The target was a lipoprotein from a Flavobacteriales bacterium, possibly a single domain of it.

Target sequence: MKLLKTLCMLVILLTACNNIGTKKLTPYDAAQQACECMKLSKDSSEDGVQSFKDCNTKTTDMISEYKDDPEWMGKWREELMKILKDCMSE

Starting nanobody (VHH), numbered sequentially along the chain: QVQLVESGGGLVRPGGSLRLSCAASGSTFSPVQNGWYRQAPGKQRELVARIVLGVDPNYADSVKGRFTISRDNAKNAVYLQMNSLKPEDTAVYYCNAMIIGDGIRQYWGQGTQVTVSS

Co-folded model of the target and the binder:
Amino acid sequence: MKLLKTLCMLVILLTACNNIGTKKLTPYDAAQQACECMKLSKDSSEDGVQSFKDCNTKTTDMISEYKDDPEWMGKWREELMKILKDCMSE
Amino acid sequence: QVQLVESGGGLVRPGGSLRLSCAASGSTFSPVQNGWYRQAPGKQRELVARIVLGVDPNYADSVKGRFTISRDNAKNAVYLQMNSLKPEDTAVYYCNAMIIGDGIRQYWGQGTQVTVSS
């Protein structure tokens, strides 16, 4: 990581610099996404129920690459539980 | 993975009471939300009562003071006590559960009919 950043700065004049890190989904960001989905749960119409289902599917897909990482998954659940009250209140 | 089964519906006169039950089986995690929804013929499904971990129960305005949602964690069951029933409460009542596990999963029961008629 540090070496790659150093090389990127040195090569700026000669070639396009690629992003040094891969942007990773954090447990915090995943919890925020899930929270936004839960706000949709108030709308009990058929469209609202479908939007809630689709949003939850998107969240599940986003975190699926971490499903075998118990630490990441545990942090995601913990972060969501910290904010759950705010996500579900009116 | 999870099956929800409603029971306790039926025919009752105005002013009567019913207690709906929702039993869950096969759950790996405790639900973070349970809810009761209802749908009358030709109408959209509407939220009746909802209980969320760490949050006071929430009720539709039309049922506040008459209906009470409760949860028995040991039995993994949810109840809706319905008092002072009105003809307008006639609907199919569905229970719902949301579980946080490897994602967010939502489960619905098949529904139980409540009919309030003089």

All structures and binding effects described here were computed by prediction, and none was measured in a laboratory.

Trial 1 introduced V32D in CDR1 and V52D in CDR2 of the starting design. Binder V32 had rested against target M81, and binder V52 against target L84 and M88. The pair was predicted to be very harmful, and the variant could not be placed on the target with confidence. Burying carboxylates against methionine and leucine probably cost hydration without offering a polar partner in return, although neither change was tested alone.

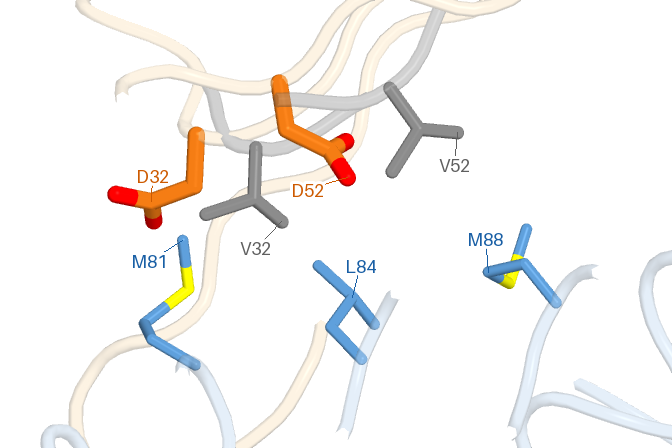
Binder changes V32D and V52D near target M81, L84 and M88, with old side chains in gray, new ones in orange and target residues in blue. The close-ups each come from a single predicted structure, whose polar contacts are dashed; only those that persist from model to model count as bonds in the text.

Trial 2, also on the starting design, combined I100V, D102T and G103R in CDR3. I100 had lain against target M38, W76, R77 and L80, D102 had formed a salt bridge with target R77, and G103 had grazed target T60, I63 and W76. These changes were expected to hurt. V100 lost M38 but gained a backbone hydrogen bond to R77, T102 only brushed target I63 and M73, and R103 leaned on T60. Reduced nonpolar contact and the missing salt bridge may both have contributed.

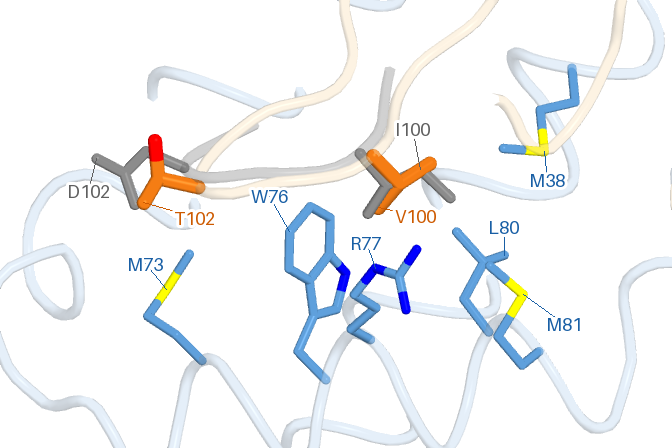
Binder changes I100V and D102T with target M38, M73, W76, R77, L80 and M81.

Trial 3 made Q33G in CDR1, L53D in CDR2 and R105P in CDR3. Q33 had contacted target M88, L53 had skimmed target M81 and L84, and R105 had lacked a consistent partner. The set was predicted to be helpful and became the running best. G33 gave up its contact, D53 remained at the margin, and P105 lightly met target N56. Elsewhere, binder I100 gained target M81, while binder I104 gained target F52 and a backbone hydrogen bond to N56. Proline may have steadied CDR3 in a favorable shape, but no change could be credited individually.

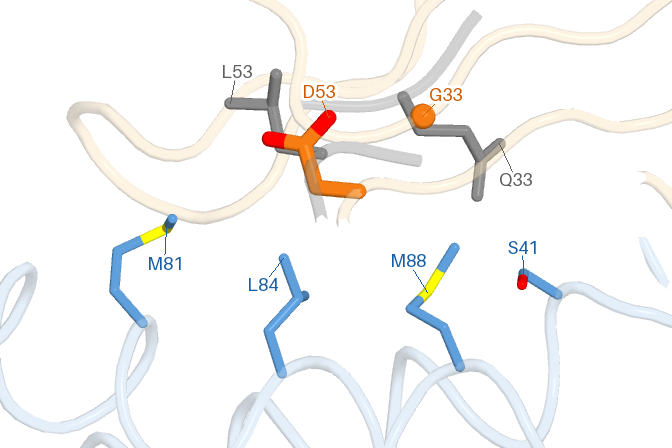
Binder changes L53D and Q33G with target S41, M81, L84 and M88.

Trial 4 applied V32S in CDR1 and R50S in CDR2 to the new running best. V32 had sat against target M81 and L84, and R50 had hydrogen-bonded to the backbone of target S41. The prediction was that the pair would hurt greatly, and no reliable binding arrangement emerged. Serine probably offered too little nonpolar surface at position 32, too little reach at position 50, or both.

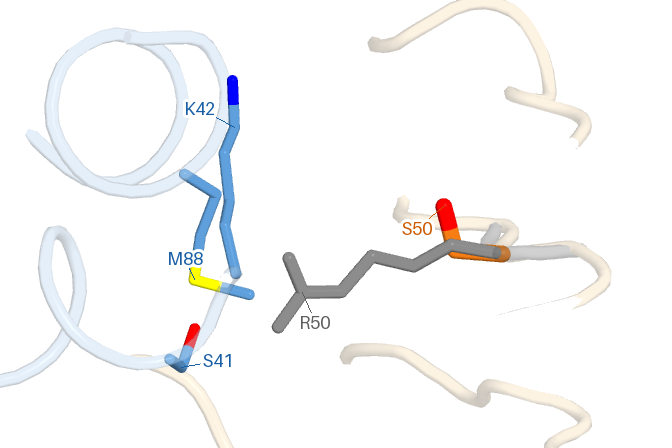
Binder change R50S, with the variant laid onto the earlier design's pose, near target S41, K42 and M88.

Trial 5 tested Q106M alone, at a CDR3 position that lay against target F52. The change was expected to help, and it was carried forward into the running best. M106 met the same aromatic ring. Methionine is similar to glutamine in length and flexibility but has a thioether in place of the polar amide, so it probably made a better match for this nonpolar surface.

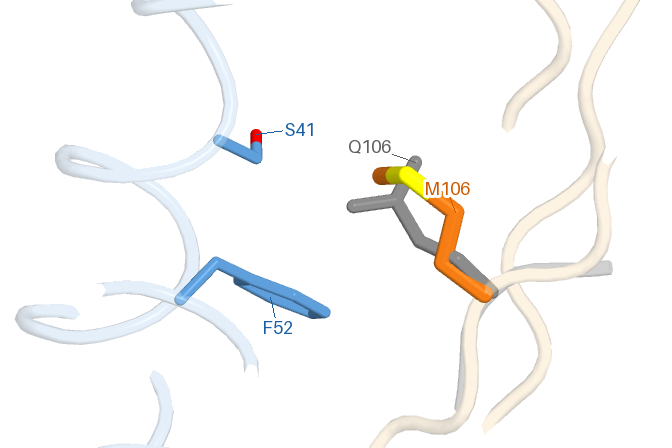
Binder change Q106M with target S41 and F52.

Trial 6 made G101A in CDR3, where the glycine had only glanced off target M73 and W76. This single added methyl group was predicted to be highly harmful, leaving the binder without a dependable position on the target. The faint original contacts did not explain so large an effect. Glycine can adopt backbone angles that are unfavorable for other residues, and the loop may have needed that freedom here.

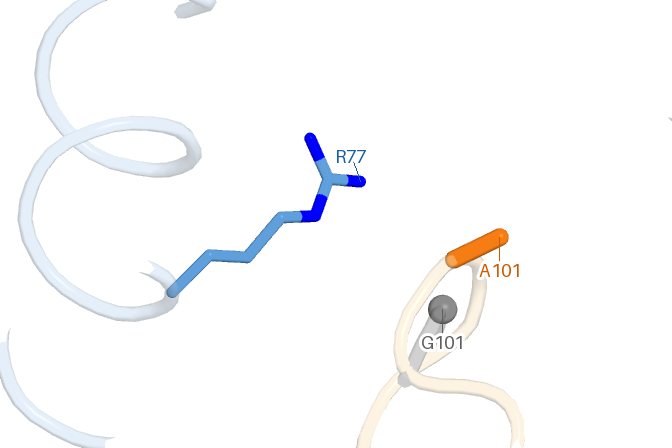
Binder change G101A beside target R77.

Trial 7 paired R50Y in CDR2 with G101I in CDR3. R50 had supplied the hydrogen bond to the backbone of target S41, and G101 had sat loosely by target M73 and W76. Together the changes were expected to hurt severely, and the modelled complex was too uncertain to interpret. Tyrosine may have been unable to reproduce the reach of arginine, but since even alanine had been poorly tolerated at position 101, the branched isoleucine could have sufficed to cause the loss.

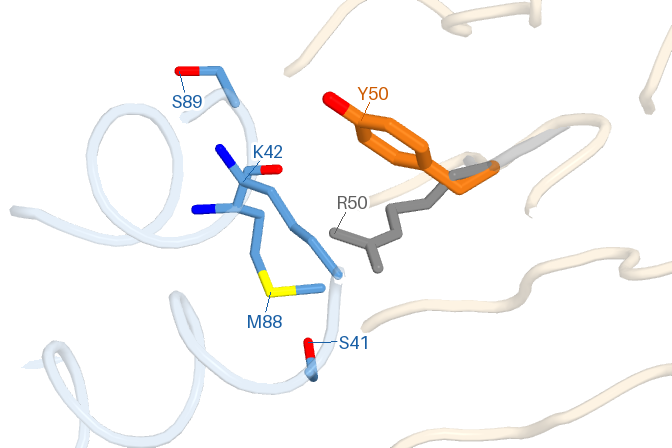
Binder change R50Y, with the variant laid onto the earlier design's pose, near target S41, K42, M88 and S89.

Trial 8 brought together F29I in CDR1 with I99S and I104P in CDR3. Neither F29 nor I99 had engaged the target consistently, whereas I104 had nestled among target A34, C37, M38, F52 and N56 and made a backbone hydrogen bond to N56. The combination was predicted to be very harmful, with no trustworthy placement. I104P was a plausible cause, because proline has less reach, restricts the backbone and lacks an amide hydrogen. The other changes might also have disturbed the loops from within.

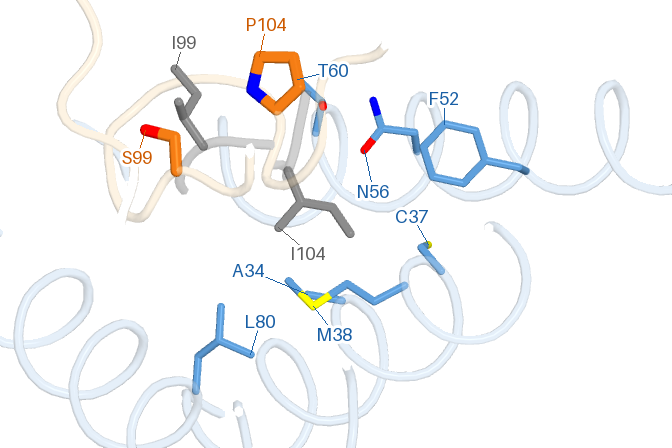
Binder changes I104P and I99S with target A34, C37, M38, F52, N56, T60 and L80.

Trial 9 altered CDR3 with G101Q, D102L and I104L. G101 had been in light contact with target M73 and W76, and D102 by then only brushed target T60, I63 and M73. I104 had filled the site between target A34, C37, M38, F52 and N56. A strongly harmful effect was predicted, and the binder found no convincing orientation. Loss of the glycine again offered a sufficient explanation, so the trial did not establish whether leucine could serve at position 102 or 104.

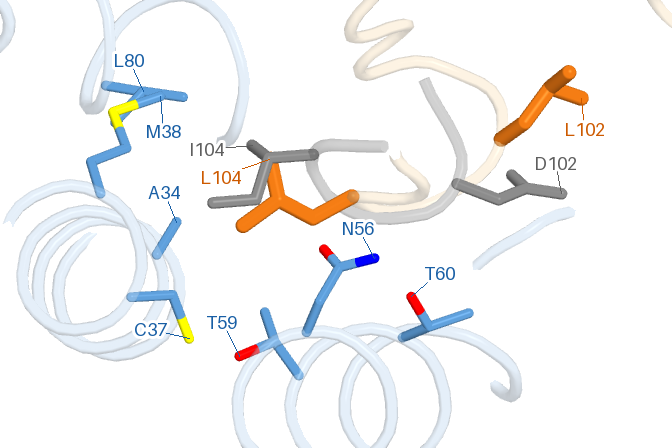
Binder changes I104L and D102L with target A34, C37, M38, N56, T59, T60 and L80.

Trial 10 combined V55G in CDR2 with G101L in CDR3. V55 had leaned against target K85, and G101 had grazed target M73 and W76. The pair was expected to hurt badly. G55 held no lasting contact, while L101 formed a backbone hydrogen bond to target R77. That bond apparently did not make up for losing the K85 contact, the flexibility of glycine 101, or both.

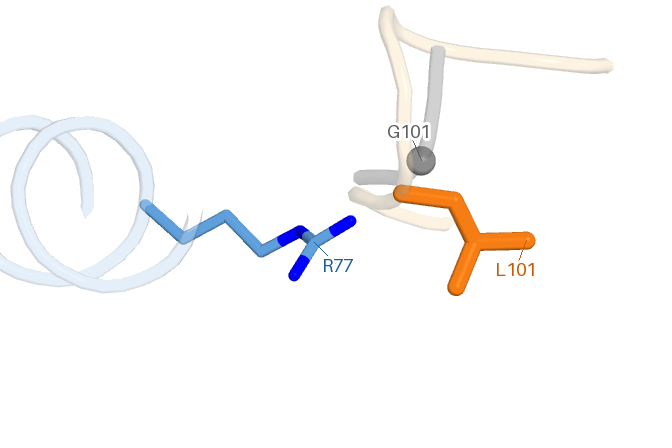
Binder change G101L beside target R77.

Trial 11 made V55T alone, replacing the CDR2 valine that rested on target K85. The change was predicted to be very harmful, and T55 no longer engaged the target. Threonine has nearly the shape of valine but carries a hydroxyl in place of a methyl group. The result therefore suggested that nonpolar character mattered here, perhaps for covering the hydrocarbon part of the lysine side chain.

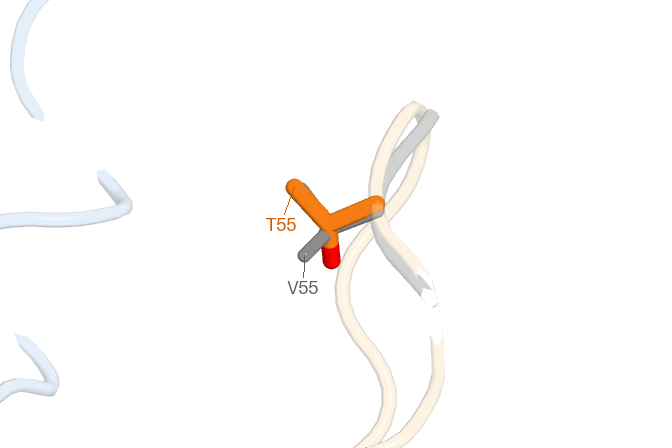
Binder change V55T, with the old binder laid onto the new pose and no target residue close enough to be drawn.

Trial 12 introduced V55I and D56Y in CDR2. V55 had provided the contact with target K85, while binder D56 had no regular partner. The pair was predicted to be helpful, and both changes entered the running best. I55 made no sustained contact, but Y56 took over at K85. In the binder's framework, Y37 gained a hydrogen bond to the backbone of target S41, and L47 came against target K42. An aromatic ring can lie well along a lysine, so keeping K85 covered may have mattered more than which residue did it, although the two changes were not separated.

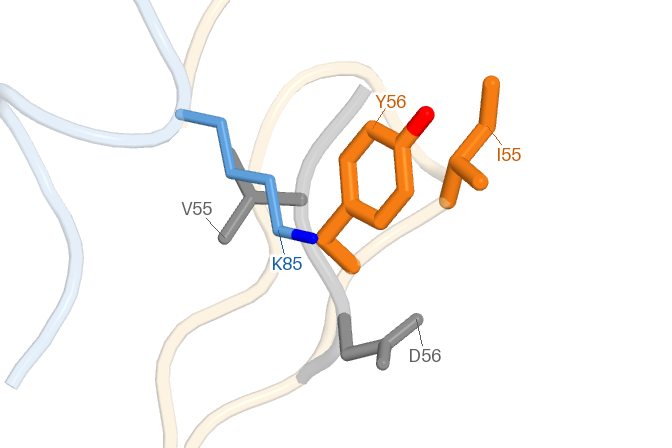
Binder changes V55I and D56Y near target K85, with the old binder laid onto the new pose.

Trial 13 made F29Y and S30I in CDR1, where neither original residue had a persistent contact with the target. The pair was predicted to be harmless, scarcely differing from the running best, and it was not retained. Y29 and I30 likewise stayed off the interface, so the added hydroxyl and nonpolar bulk presumably had nothing on the target to engage.

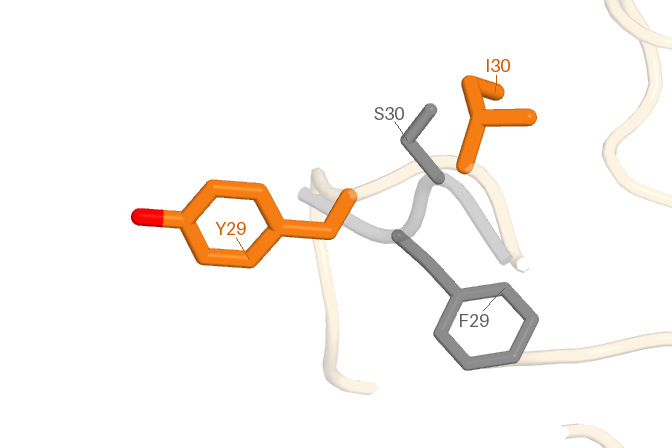
Binder changes S30I and F29Y, with no target residue close enough to be drawn.

Trial 14 tested G103D and P105S in CDR3. G103 had skirted target N56, T59, T60, I63 and W76, and P105 had just reached target N56. These changes were expected to hurt greatly. D103 kept only a faint contact with T60, S105 lost touch with the target, and binder I100 exchanged target M81 for M38. Removing both a glycine and a proline may have reshaped the loop, and the new charge may have been ill suited to the partly nonpolar surface nearby.

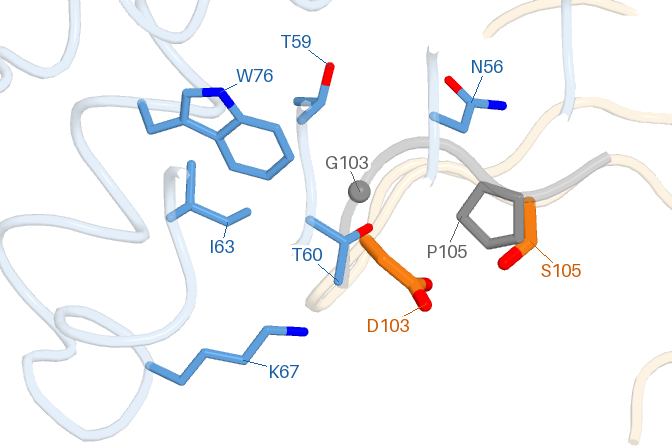
Binder changes G103D and P105S with target N56, T59, T60, I63, K67 and W76.

Trial 15 combined M98Q and I100V in CDR3. M98 had spanned target M38, F52 and M88, and I100 had lain against target W76, R77, L80 and M81. The prediction was that the pair would be harmful. Q98 lost F52, V100 lost M81, and the framework contacts with target S41 and K42 disappeared. Binder G101 gained a backbone hydrogen bond and binder D102 a salt bridge, both to target R77, but these polar gains apparently did not offset the poorer nonpolar fit.

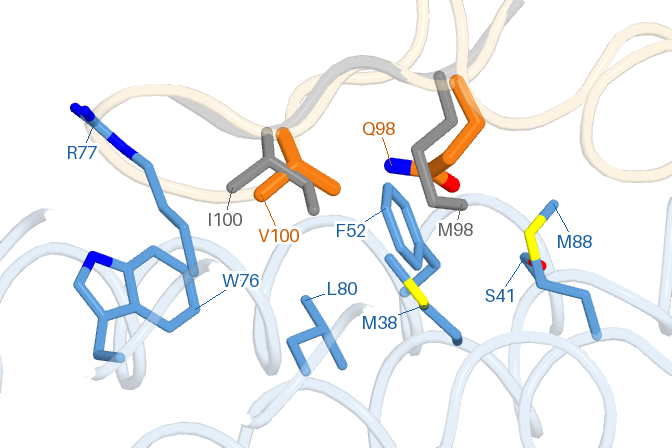
Binder changes I100V and M98Q with target M38, S41, F52, W76, R77, L80 and M88.

Trial 16 made F29Y alone, at a CDR1 position that had stayed clear of the target. The change was expected to hurt. Y29 also remained unengaged, and binder N58 gained a hydrogen bond to the backbone of target S89. The contacts did not explain the outcome. S30I may have compensated in trial 13, or the difference may have reflected variability in the predictions.

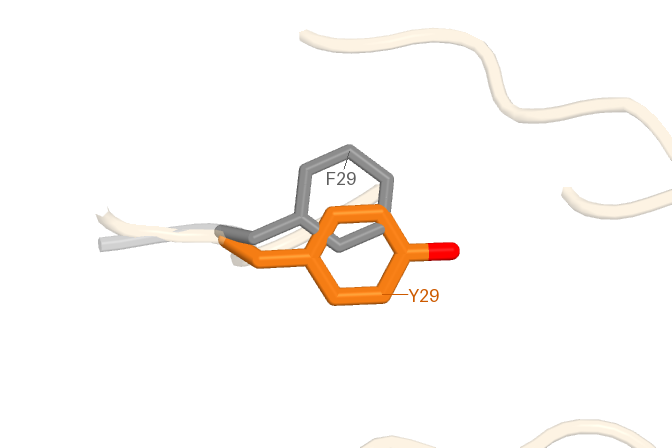
Binder change F29Y, with no target residue close enough to be drawn.

Trial 17 introduced G101F in CDR3, where the glycine had lightly touched target I63, M73 and W76. A very harmful effect was predicted. F101 made a backbone hydrogen bond to target R77, but binder I100 lost target M81. Since both a small and a large side chain had fared poorly when tested alone, the position probably required the backbone freedom or minimal size of glycine.

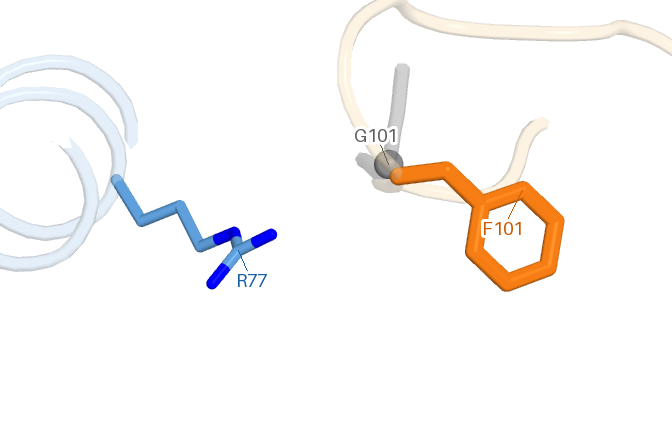
Binder change G101F beside target R77.

The best design overall was that of trial 12, carrying Q33G, L53D, V55I, D56Y, R105P and Q106M. It was predicted to bind far better than the starting design, with moderate confidence in the modelled interface.

Final sequence: QVQLVESGGGLVRPGGSLRLSCAASGSTFSPVGNGWYRQAPGKQRELVARIVDGIYPNYADSVKGRFTISRDNAKNAVYLQMNSLKPEDTAVYYCNAMIIGDGIPMYWGQGTQVTVSS

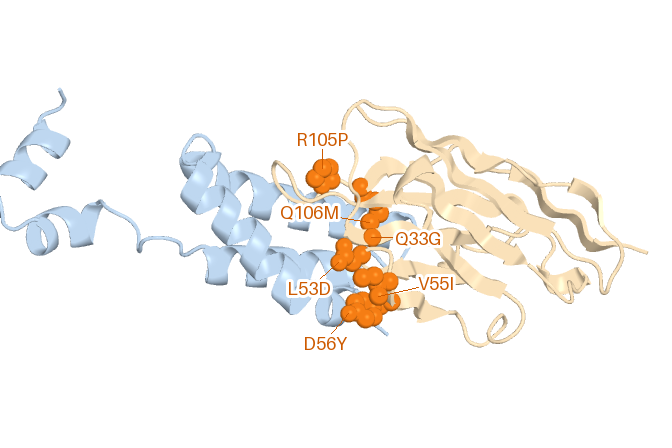
The whole final complex, with the target in pale blue, the binder in pale orange and side chains that differ from the start as orange spheres.

The predictions favored a binder that covered the target's nonpolar helical surface with hydrophobic side chains. In CDR3, these were M98 against target M38, F52 and M88; I100 against target W76, R77, L80 and M81; I104 against target A34, M38, F52 and N56; and M106, preferred to glutamine, against target F52. Binder V32 and V52 covered target L84, with V52 also reaching M88, and a nonpolar or aromatic CDR2 residue was favored against target K85. Polar contacts complemented this core, with the long binder R50 bonding to target S41 and the M88 backbone, framework Y37 and R45 bonding to target S41 and S44, and the CDR3 backbone bonding to target N56 and T60.

Loop shape appeared to matter as well, most clearly through glycine at binder position 101 and more tentatively through G103 and P105. The predictions argued against any tested side chain at 101 and against threonine at 55. From combined changes only, they also disfavored polar residues at 32, 52 and 98, shortening I100, and replacing R50 or I104. Added hydrogen bonds or a salt bridge to target R77 did not rescue designs that had lost nonpolar contact or glycine 101.